The starting design is a 125-residue nanobody set against the KH-like domain of the GTPase Der from Allorhizobium ampelinum. Every structure and binding outcome here comes from computation, with nothing measured.

Target sequence: KRISTAKLNRWLDSVQTQHPPPAVSGRRLKLKYMTQVKARPPAFMISCTRPDSVPESYIRYLTNGLRADFNMPGVPIRIHLKASE

Starting design: EVQLLESGGGLVQPGGSLRLSCAASGRTFSIIYMGWFRQAPGKGREFVATIRWRGGGTYYGDSVKGRFTISRDNSKNTAYLQMNSLRAEDTAVYYCAASEIRTSVWRYPSAYEYWGQGTQVTVSS

Folding the sequences together gives this model.
């Protein structure tokens, strides 16, 4: 299954509004942009402010949200995080 | 971008040791993983070891666990692979690799954007 970049970024904004990433070391984390880089298994690249600092629990929140919101129950999903700018 | 310069390969007898070095230059602050893969003639690239640059741990392929140790010197932007108890089956070209991507699939070559030129390690009596 392949999801358009437009849909993914609307989704990414929505999930961050509903449950913002926690601040780490007094600095906010921002997930800025998302694309799907592989369909089998589904893999997603997220550009963010501090990829090394994103908590595993937040990655799990995103993974669970992708499964629910794009109808992928039980699908192994891979999240990759890269520094923006 | 990141450039990787490997050194330390060579010919060694079975049971011997070698230390490989991989010096990173350029935009090194963004490196998340740095490690080694190896390729014997006629084979695909095999995961050897990787280290999460900022304190996330060290990881090893099953065939080298207990014999090889990966380490880093952040002041020199250099990773080291200490290879002990070498066997004939360790003979391969060893490639240093680096990634700017936080990922759970660091065992796969596709997780790494930057690669060294490769250094030959030959274990022969």
């Amino acid at each position: 299954k392949r999801i358009s970049t437009a849909k993914l970024n609307r989704w990414l904004d929505s999930v961050q509004t509903q449950h913002p990433p926690p601040a780490v070391s007094g600095r906010r984390l921002k997930l800025k942009y998302m694309t799907q880089v592989k369909a089998r298994p589904p893999a997603f690249m997220i550009s963010c402010t501090r990829p090394d600092s994103v908590p595993e629990s937040y990655i799990r929140y995103l993974t669970n949200g992708l499964r629910a919101d794009f109808n992928m129950p039980g699908v192994p999903i891979r999240i990759h995080l890269k520094a923006s700018e | 971008e990141v450039q990787l310069l490997e050194s330390g390969g060579g010919l060694v007898q079975p049971g011997g040791s070698l230390r490989l070095s991989c010096a990173a230059s350029g935009r090194t602050f963004s490196i998340i993983y740095m490690g080694w893969f190896r390729q014997a003639p006629g084979k695909g690239r095999e995961f050897v070891a990787t280290i999460r640059w900022r304190g996330g741990g060290t990881y090893y392929g099953d065939s080298v666990k207990g014999r090889f140790t990966i380490s880093r010197d952040n002041s020199k932007n250099t990773a080291y692979l200490q290879m002990n108890s070498l066997r004939a089956e360790d003979t391969a070209v060893y490639y240093c690799a680096a990634s700017e991507i936080r990922t759970s699939v660091w065992r796969y070559p596709s997780a790494y954007e930057y690669w060294g030129q490769g250094t030959q390690v030959t274990v022969s009596s």

Residues are numbered sequentially along each chain, without an antibody numbering scheme. The binder's CDR3 makes most of the contact. Its Ile101, Arg102, Thr103 and Val105 lie along target strands carrying Met45, Arg78, His80 and Leu81, and Arg102 also reaches the neighbouring stretch from Pro51 to Glu56. Ile32 in CDR1 rests on target Pro51, while Arg52 in CDR2 pairs with target Asp52.

Each design mutates the incumbent, the best design so far, and is compared with it.

## Design 1: Arg102Tyr

Binder Arg102 forms a salt bridge with target Glu56, hydrogen-bonds to the backbone of Pro51, Asp52 and Val54, and lies against Leu81, pairing with it backbone to backbone. With tyrosine here, the design comes out behind in the prediction. No reliable pose emerges, possibly because a neutral ring cannot replace arginine's charged, hydrogen-bonding tip. The starting design remains the incumbent.

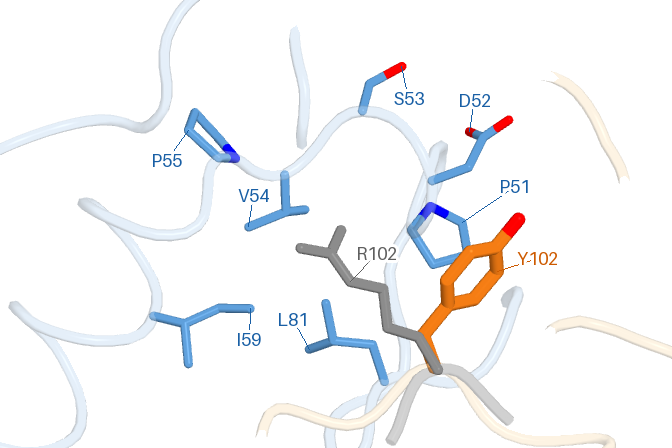
Arg102Tyr near target Pro51 to Pro55, Ile59 and Leu81, with the old side chain gray, the new one orange and target residues blue. Dashes in these pictures mark polar contacts in a single prediction; some don't hold up in repeat predictions, and the text doesn't count them.

## Design 2: Glu100Asp

Glu100 in CDR3 only grazes target Leu81 and Lys82. Shortening it to aspartate is predicted to be harmful, and the mutation is dropped. The binder's placement becomes uncertain, which such faint original contacts do not explain.

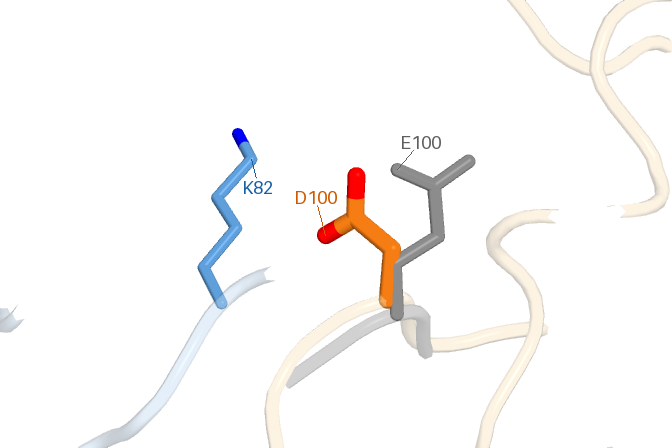
Glu100Asp beside target Lys82.

## Design 3: Phe29Ser

Phe29 in CDR1 has no stable contact with the target. Replacing it with serine leaves the modelled interaction about the same. Serine makes no contact either, so the position seems to contribute little to this interface. The incumbent keeps Phe29.

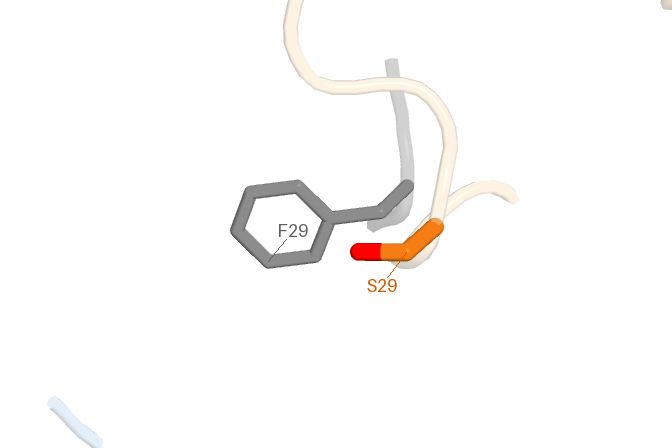
Phe29Ser, with no target residue near enough to draw.

## Design 4: Val105Thr and Tyr108Glu

In CDR3, Val105 rests on target Arg78, while Tyr108 makes no lasting contact. The double mutant comes out ahead in the prediction and becomes the incumbent. Thr105 still rests on Arg78, and Glu108 has no settled partner. An acid may suit the positive surroundings of Arg78, but the contacts do not explain the gain, and neither mutation can be credited alone.

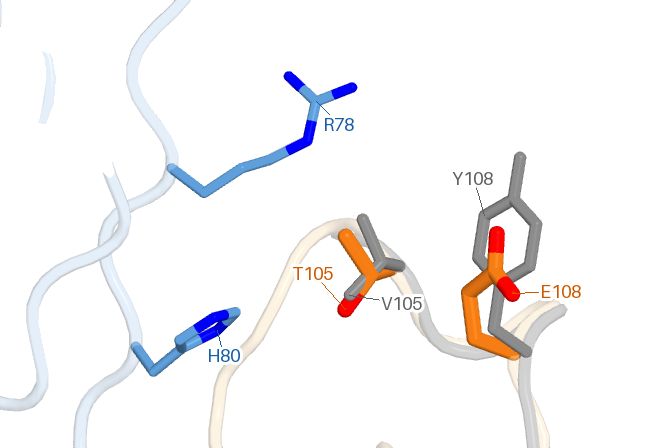
Val105Thr and Tyr108Glu near target Arg78 and His80.

## Design 5: Ser104Leu

Ser104 sits in the middle of CDR3 without consistently touching the target. With leucine in its place, the modelled interaction gets stronger, and the mutation is carried forward.

Leu104 packs against Glu56, Ile59 and Arg60 on a target helix, probably covering nonpolar surface that serine cannot reach. Its binder neighbours adjust: Thr103 gains a hydrogen bond to the Ile79 backbone, and Arg102 trades its bonds to the Pro51 and Asp52 backbone for packing on Asp52 and Ile59. Ile101 leaves target Met45.

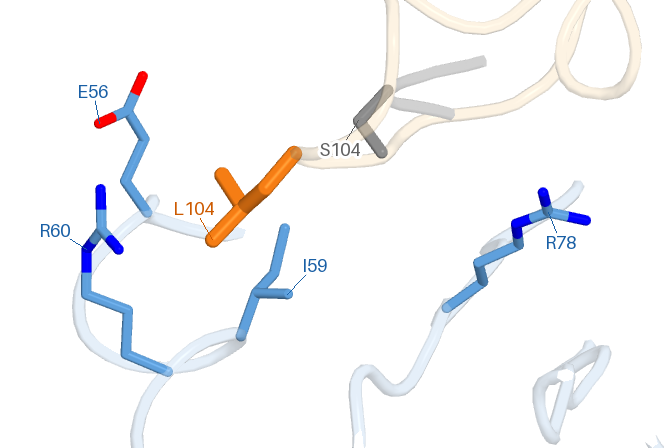
Ser104Leu among target Glu56, Ile59, Arg60 and Arg78.

## Design 6: Ser110Glu

Ser110 in CDR3 just brushes target His80. Glutamate here is predicted to be helpful and joins the incumbent. It forms salt bridges with target Lys38 and Arg78, although binder Leu104 loses contact with Arg60 in this model. The longer, negative side chain likely succeeds by reaching a basic patch on the target's strands.

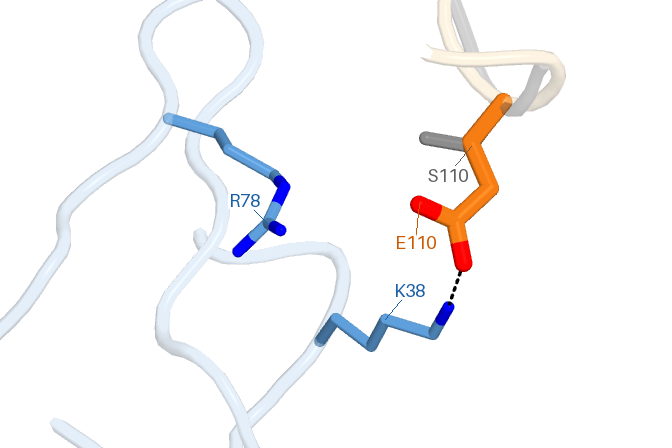
Ser110Glu with target Lys38 and Arg78.

## Design 7: Arg102Glu

Binder Arg102 now packs against target Pro51, Asp52, Ile59 and Leu81, and hydrogen-bonds to the backbone of Val54 and Leu81. Reversing its charge puts the design far behind in the prediction, so arginine stays. The variant has no dependable pose. Glutamate would plausibly be repelled by target Asp52 and Glu56, and its side chain cannot donate a hydrogen bond to a backbone carbonyl.

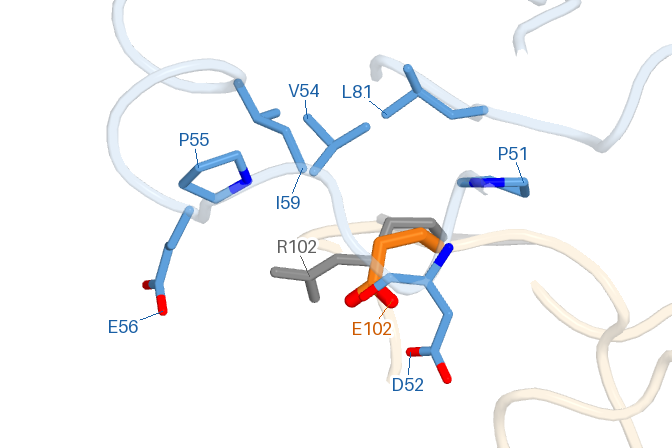
Arg102Glu overlaid on the incumbent's pose, near target Pro51, Asp52, Val54, Glu56, Ile59 and Leu81.

## Design 8: Gly55Arg

Gly55 in CDR2 has no regular contact with the target. The arginine variant comes out ahead in the prediction and takes over as incumbent. Arg55 lies against target Asp52, forms a salt bridge with it, and hydrogen-bonds to its backbone and to Ser53. The gain probably comes from adding a long, positive hydrogen-bond donor beside an acid that binder Arg52 already engages.

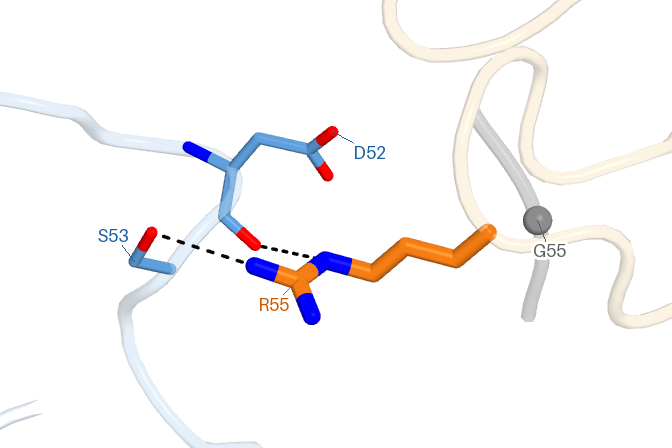
Gly55Arg next to target Asp52 and Ser53.

## Design 9: Ile101Leu and Arg102Tyr

Binder Ile101 rests on target His80. Arg102 packs against Pro51, Ile59 and Leu81 and bonds to the backbone of Val54 and Leu81. With both mutated, the modelled interaction gets much weaker, and neither change is kept.

Leu101 touches Met45 and Lys82 as well as His80, and Tyr102 keeps arginine's contacts while adding packing on Asp52 and Val54. Elsewhere, binder Ile32 loses Pro51, and binder Glu113 loses a salt bridge to Lys82. The missing charge at 102 may outweigh the extra packing, but this design cannot separate the mutations.

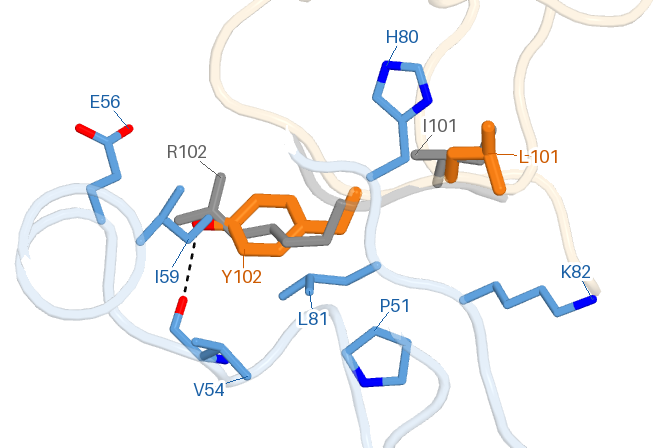
Ile101Leu and Arg102Tyr among target Pro51, Val54, Glu56, Ile59, His80, Leu81 and Lys82.

## Design 10: Arg102Tyr

Tyrosine is now the only change to the incumbent, replacing the arginine that sits between target Pro51, Val54, Ile59 and Leu81. It is predicted to be very harmful and is discarded.

Tyr102 again preserves the backbone bonds and widens the packing, while binder Glu100 and Ile101 gain contact with Lys82 and Met45, respectively. These contacts do not account for the loss. A reasonable inference is that the site, flanked by target Asp52 and Glu56, favors positive charge even without a steady salt bridge.

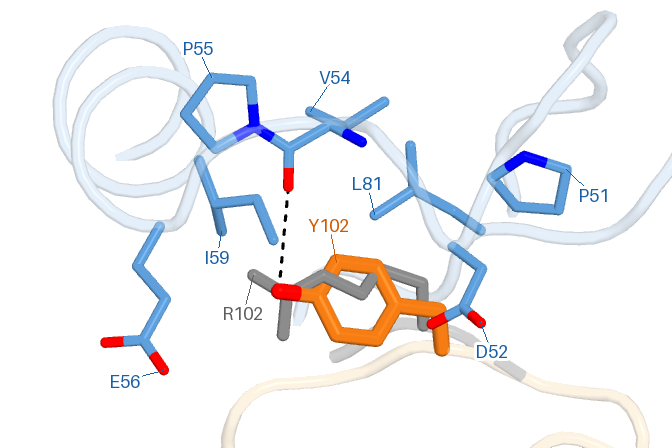
Arg102Tyr with target Pro51, Asp52, Val54, Pro55, Glu56, Ile59 and Leu81.

## Design 11: Arg52Leu

The binder's Arg52, in CDR2, forms a salt bridge with the target's Asp52 and hydrogen-bonds to its backbone. The leucine variant falls behind in the prediction, leaving the incumbent in place.

Leu52 hardly reaches Asp52 and has no polar group to offer it, which likely explains the loss. Binder Arg55 also gives up its bond to the Asp52 backbone, Ile32 leaves Pro51, and Arg102 leaves Ile59. New contacts from binder Trp106 to Glu56 and Ile101 to Met45 do not compensate.

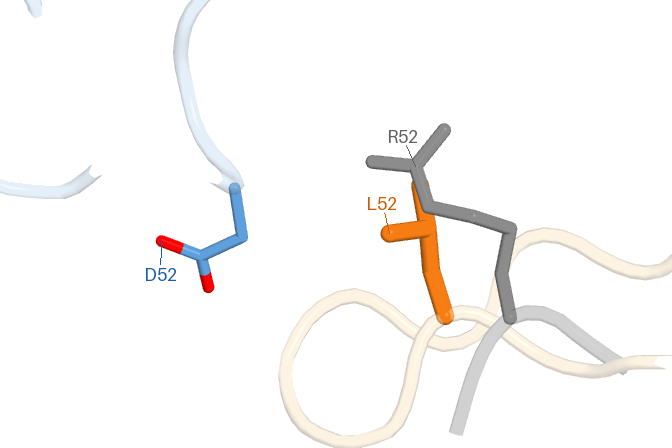
Binder Arg52Leu opposite target Asp52.

## Design 12: Ile32Gly

Ile32 in CDR1 packs against target Pro51 and Asp52. With glycine here, the modelled interaction gets much weaker, so isoleucine is retained. Gly32 makes no stable contact, and binder Glu113 loses its salt bridge to Lys82. The neighbouring Ile31 takes up contact with Pro51 and Asp52, but apparently cannot replace the hydrophobic support from position 32.

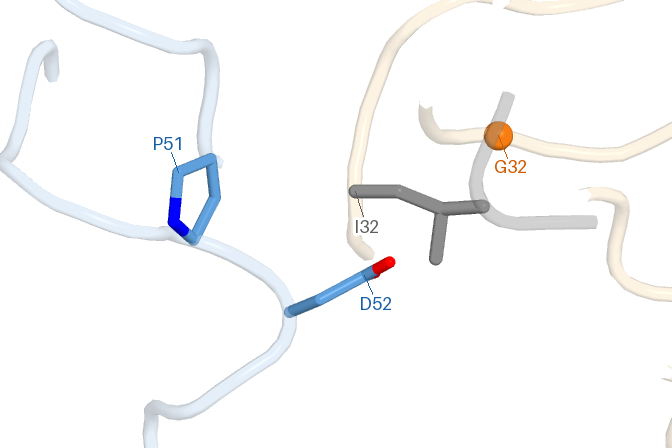
Ile32Gly beside target Pro51 and Asp52.

## Design 13: Glu100Asp and Arg102Tyr

Binder Glu100 skims target Leu81 and Lys82, while Arg102 contacts Pro51, Val54, Ile59 and Leu81. Together the mutations come out far behind in the prediction, and neither is adopted. Asp100 forms a salt bridge with Lys82, and Tyr102 sits much as in Design 10. Tyrosine alone causes a large predicted loss there, and the new salt bridge does not rescue it.

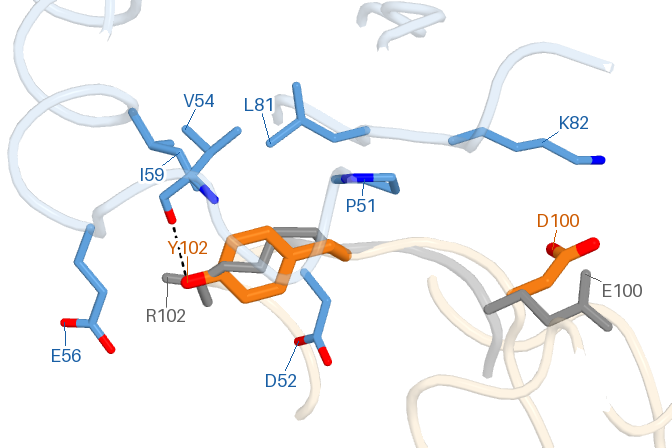
Glu100Asp and Arg102Tyr near target Pro51, Asp52, Val54, Glu56, Ile59, Leu81 and Lys82.

## Design 14: Leu104Val

In the incumbent, binder Leu104 lies against target Glu56, Ile59 and Arg60. Valine is predicted to be very harmful, and leucine stays.

Val104 has no steady hold on the helix. Binder Thr103 loses its bond to Ile79, Glu108 loses packing it has acquired on Arg78, and Arg102 leaves Ile59 and returns to the Pro51 and Asp52 backbone. This largely undoes the rearrangement in Design 5. Valine, like serine, seems too short, so hydrophobicity alone is not enough.

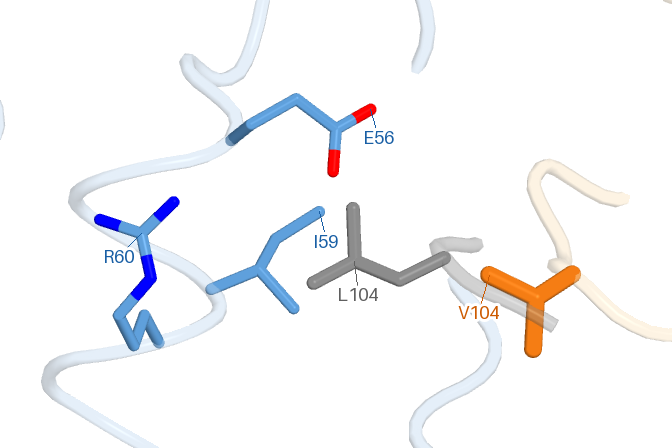
Leu104Val facing target Glu56, Ile59 and Arg60.

## Design 15: Glu113Gln

Glu113, late in CDR3, forms a salt bridge with target Lys82. Its neutral counterpart, glutamine, is predicted to be harmless but no better, so the incumbent stands. Gln113 makes no lasting contact, while binder Ile101 picks up Met45. The salt bridge appears dispensable, perhaps because water competes well for charges at the edge of an interface.

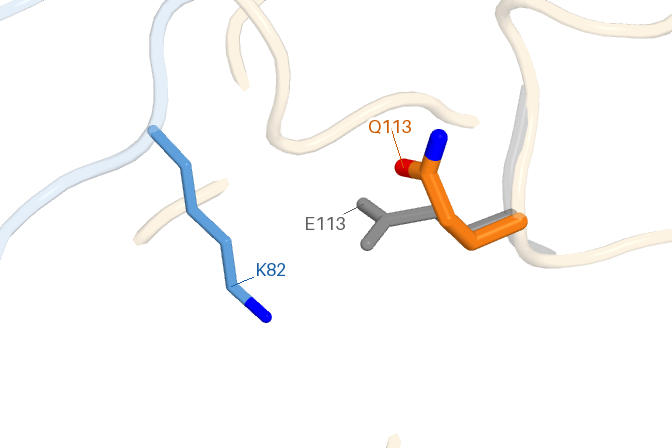
Glu113Gln near target Lys82.

## Design 16: Ile32Val

Binder Ile32, which covers target Pro51 and Asp52, is shortened by a single carbon. The modelled interaction gets weaker, and the mutation is set aside. Val32 still touches Asp52 but no longer reaches Pro51. Together with the larger loss for glycine, this suggests that the position needs enough nonpolar bulk to meet the proline ring.

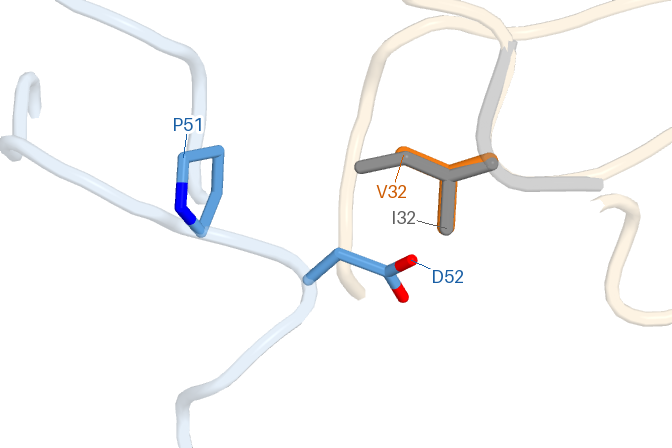
Ile32Val with target Pro51 and Asp52.

## Design 17: Arg55Leu and Glu100Ile

Binder Arg55 makes charged and hydrogen-bonded contacts at target Asp52 and Ser53, while Glu100 lightly touches Leu81 and Lys82. Making both hydrophobic leaves the design behind in the prediction, and the incumbent is unchanged.

Leu55 keeps only packing on Asp52, and Ile100 grazes Leu81. Binder Glu108, Glu110 and Glu113 also lose contacts with Arg78, Lys38 and Lys82, respectively. Removing Arg55's polar bonds is a plausible cause, but the share of each mutation is unknown.

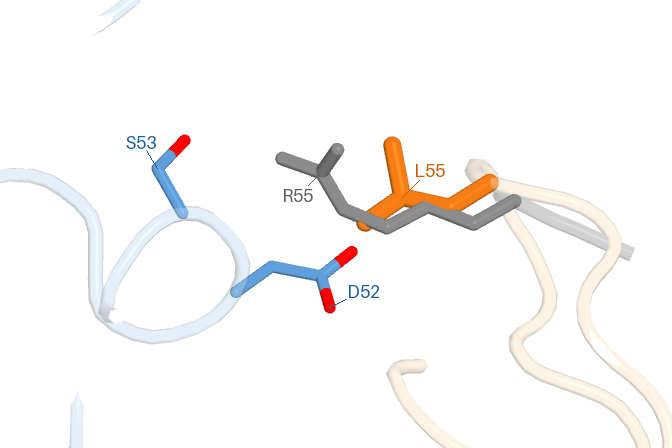
Arg55Leu beside target Asp52 and Ser53.

## Design 18: Thr103Gln

Thr103 in CDR3 rests on target His80 and hydrogen-bonds to the backbone of Ile79. Glutamine is predicted to be very harmful and is not kept. Gln103 still touches His80 but loses the hydrogen bond, and the binder's Glu108, Glu110 and Glu113 lose contacts with Arg78, Lys38 and Lys82. Threonine's short reach probably holds the loop close to the strand in a way the longer side chain cannot.

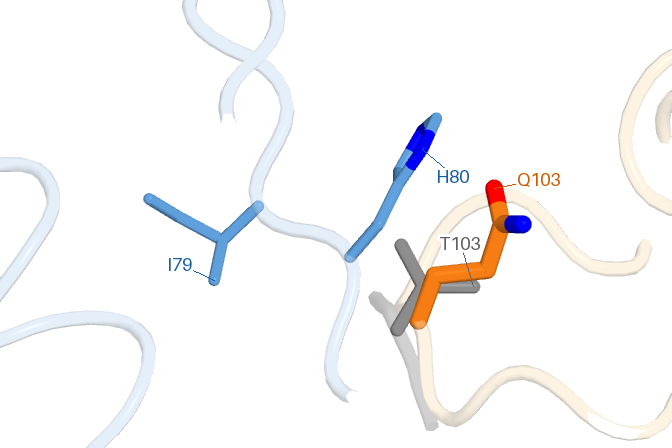
Thr103Gln against target Ile79 and His80.

## What the predictions favor

Design 8 is the best overall, with a confidently modelled interface, and it comes out far ahead of the starting design in the prediction. It carries Gly55Arg, Ser104Leu, Val105Thr, Tyr108Glu and Ser110Glu.

Final design: EVQLLESGGGLVQPGGSLRLSCAASGRTFSIIYMGWFRQAPGKGREFVATIRWRRGGTYYGDSVKGRFTISRDNSKNTAYLQMNSLRAEDTAVYYCAASEIRTLTWREPEAYEYWGQGTQVTVSS

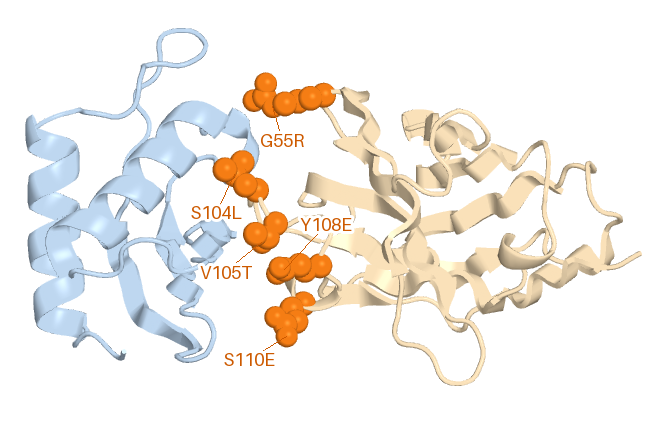
The whole final complex, with the target pale blue, the binder pale orange and side chains that differ from the start as orange spheres.

At the centre of the interface, the predictions favor a closely fitted CDR3. They call for arginine at binder position 102, pairing backbone to backbone with target Leu81 and lying near Asp52 and Glu56. Position 103 suits a short hydroxyl side chain that bonds to the Ile79 backbone, and 104 needs leucine's reach to the helix at Ile59. In CDR1, position 32 needs isoleucine's bulk against Pro51.

Around that centre, they favor complementary charge: arginines at binder positions 52 and 55 for target Asp52, and glutamate at 110 for the Lys38 and Arg78 patch. Binder Thr105 and Glu108 both contact Arg78 in the final model, the latter through a salt bridge, though they are tested only together. Binder Phe29 and the charge at 113 appear to matter little.

The predictions argue against tyrosine or glutamate at 102, glutamine at 103, shorter side chains at 32, 100 and 104, and leucine in place of the arginines facing Asp52. Extra contacts are not enough by themselves: Tyr102 touches more of the target than arginine does, yet is predicted to bind much more weakly.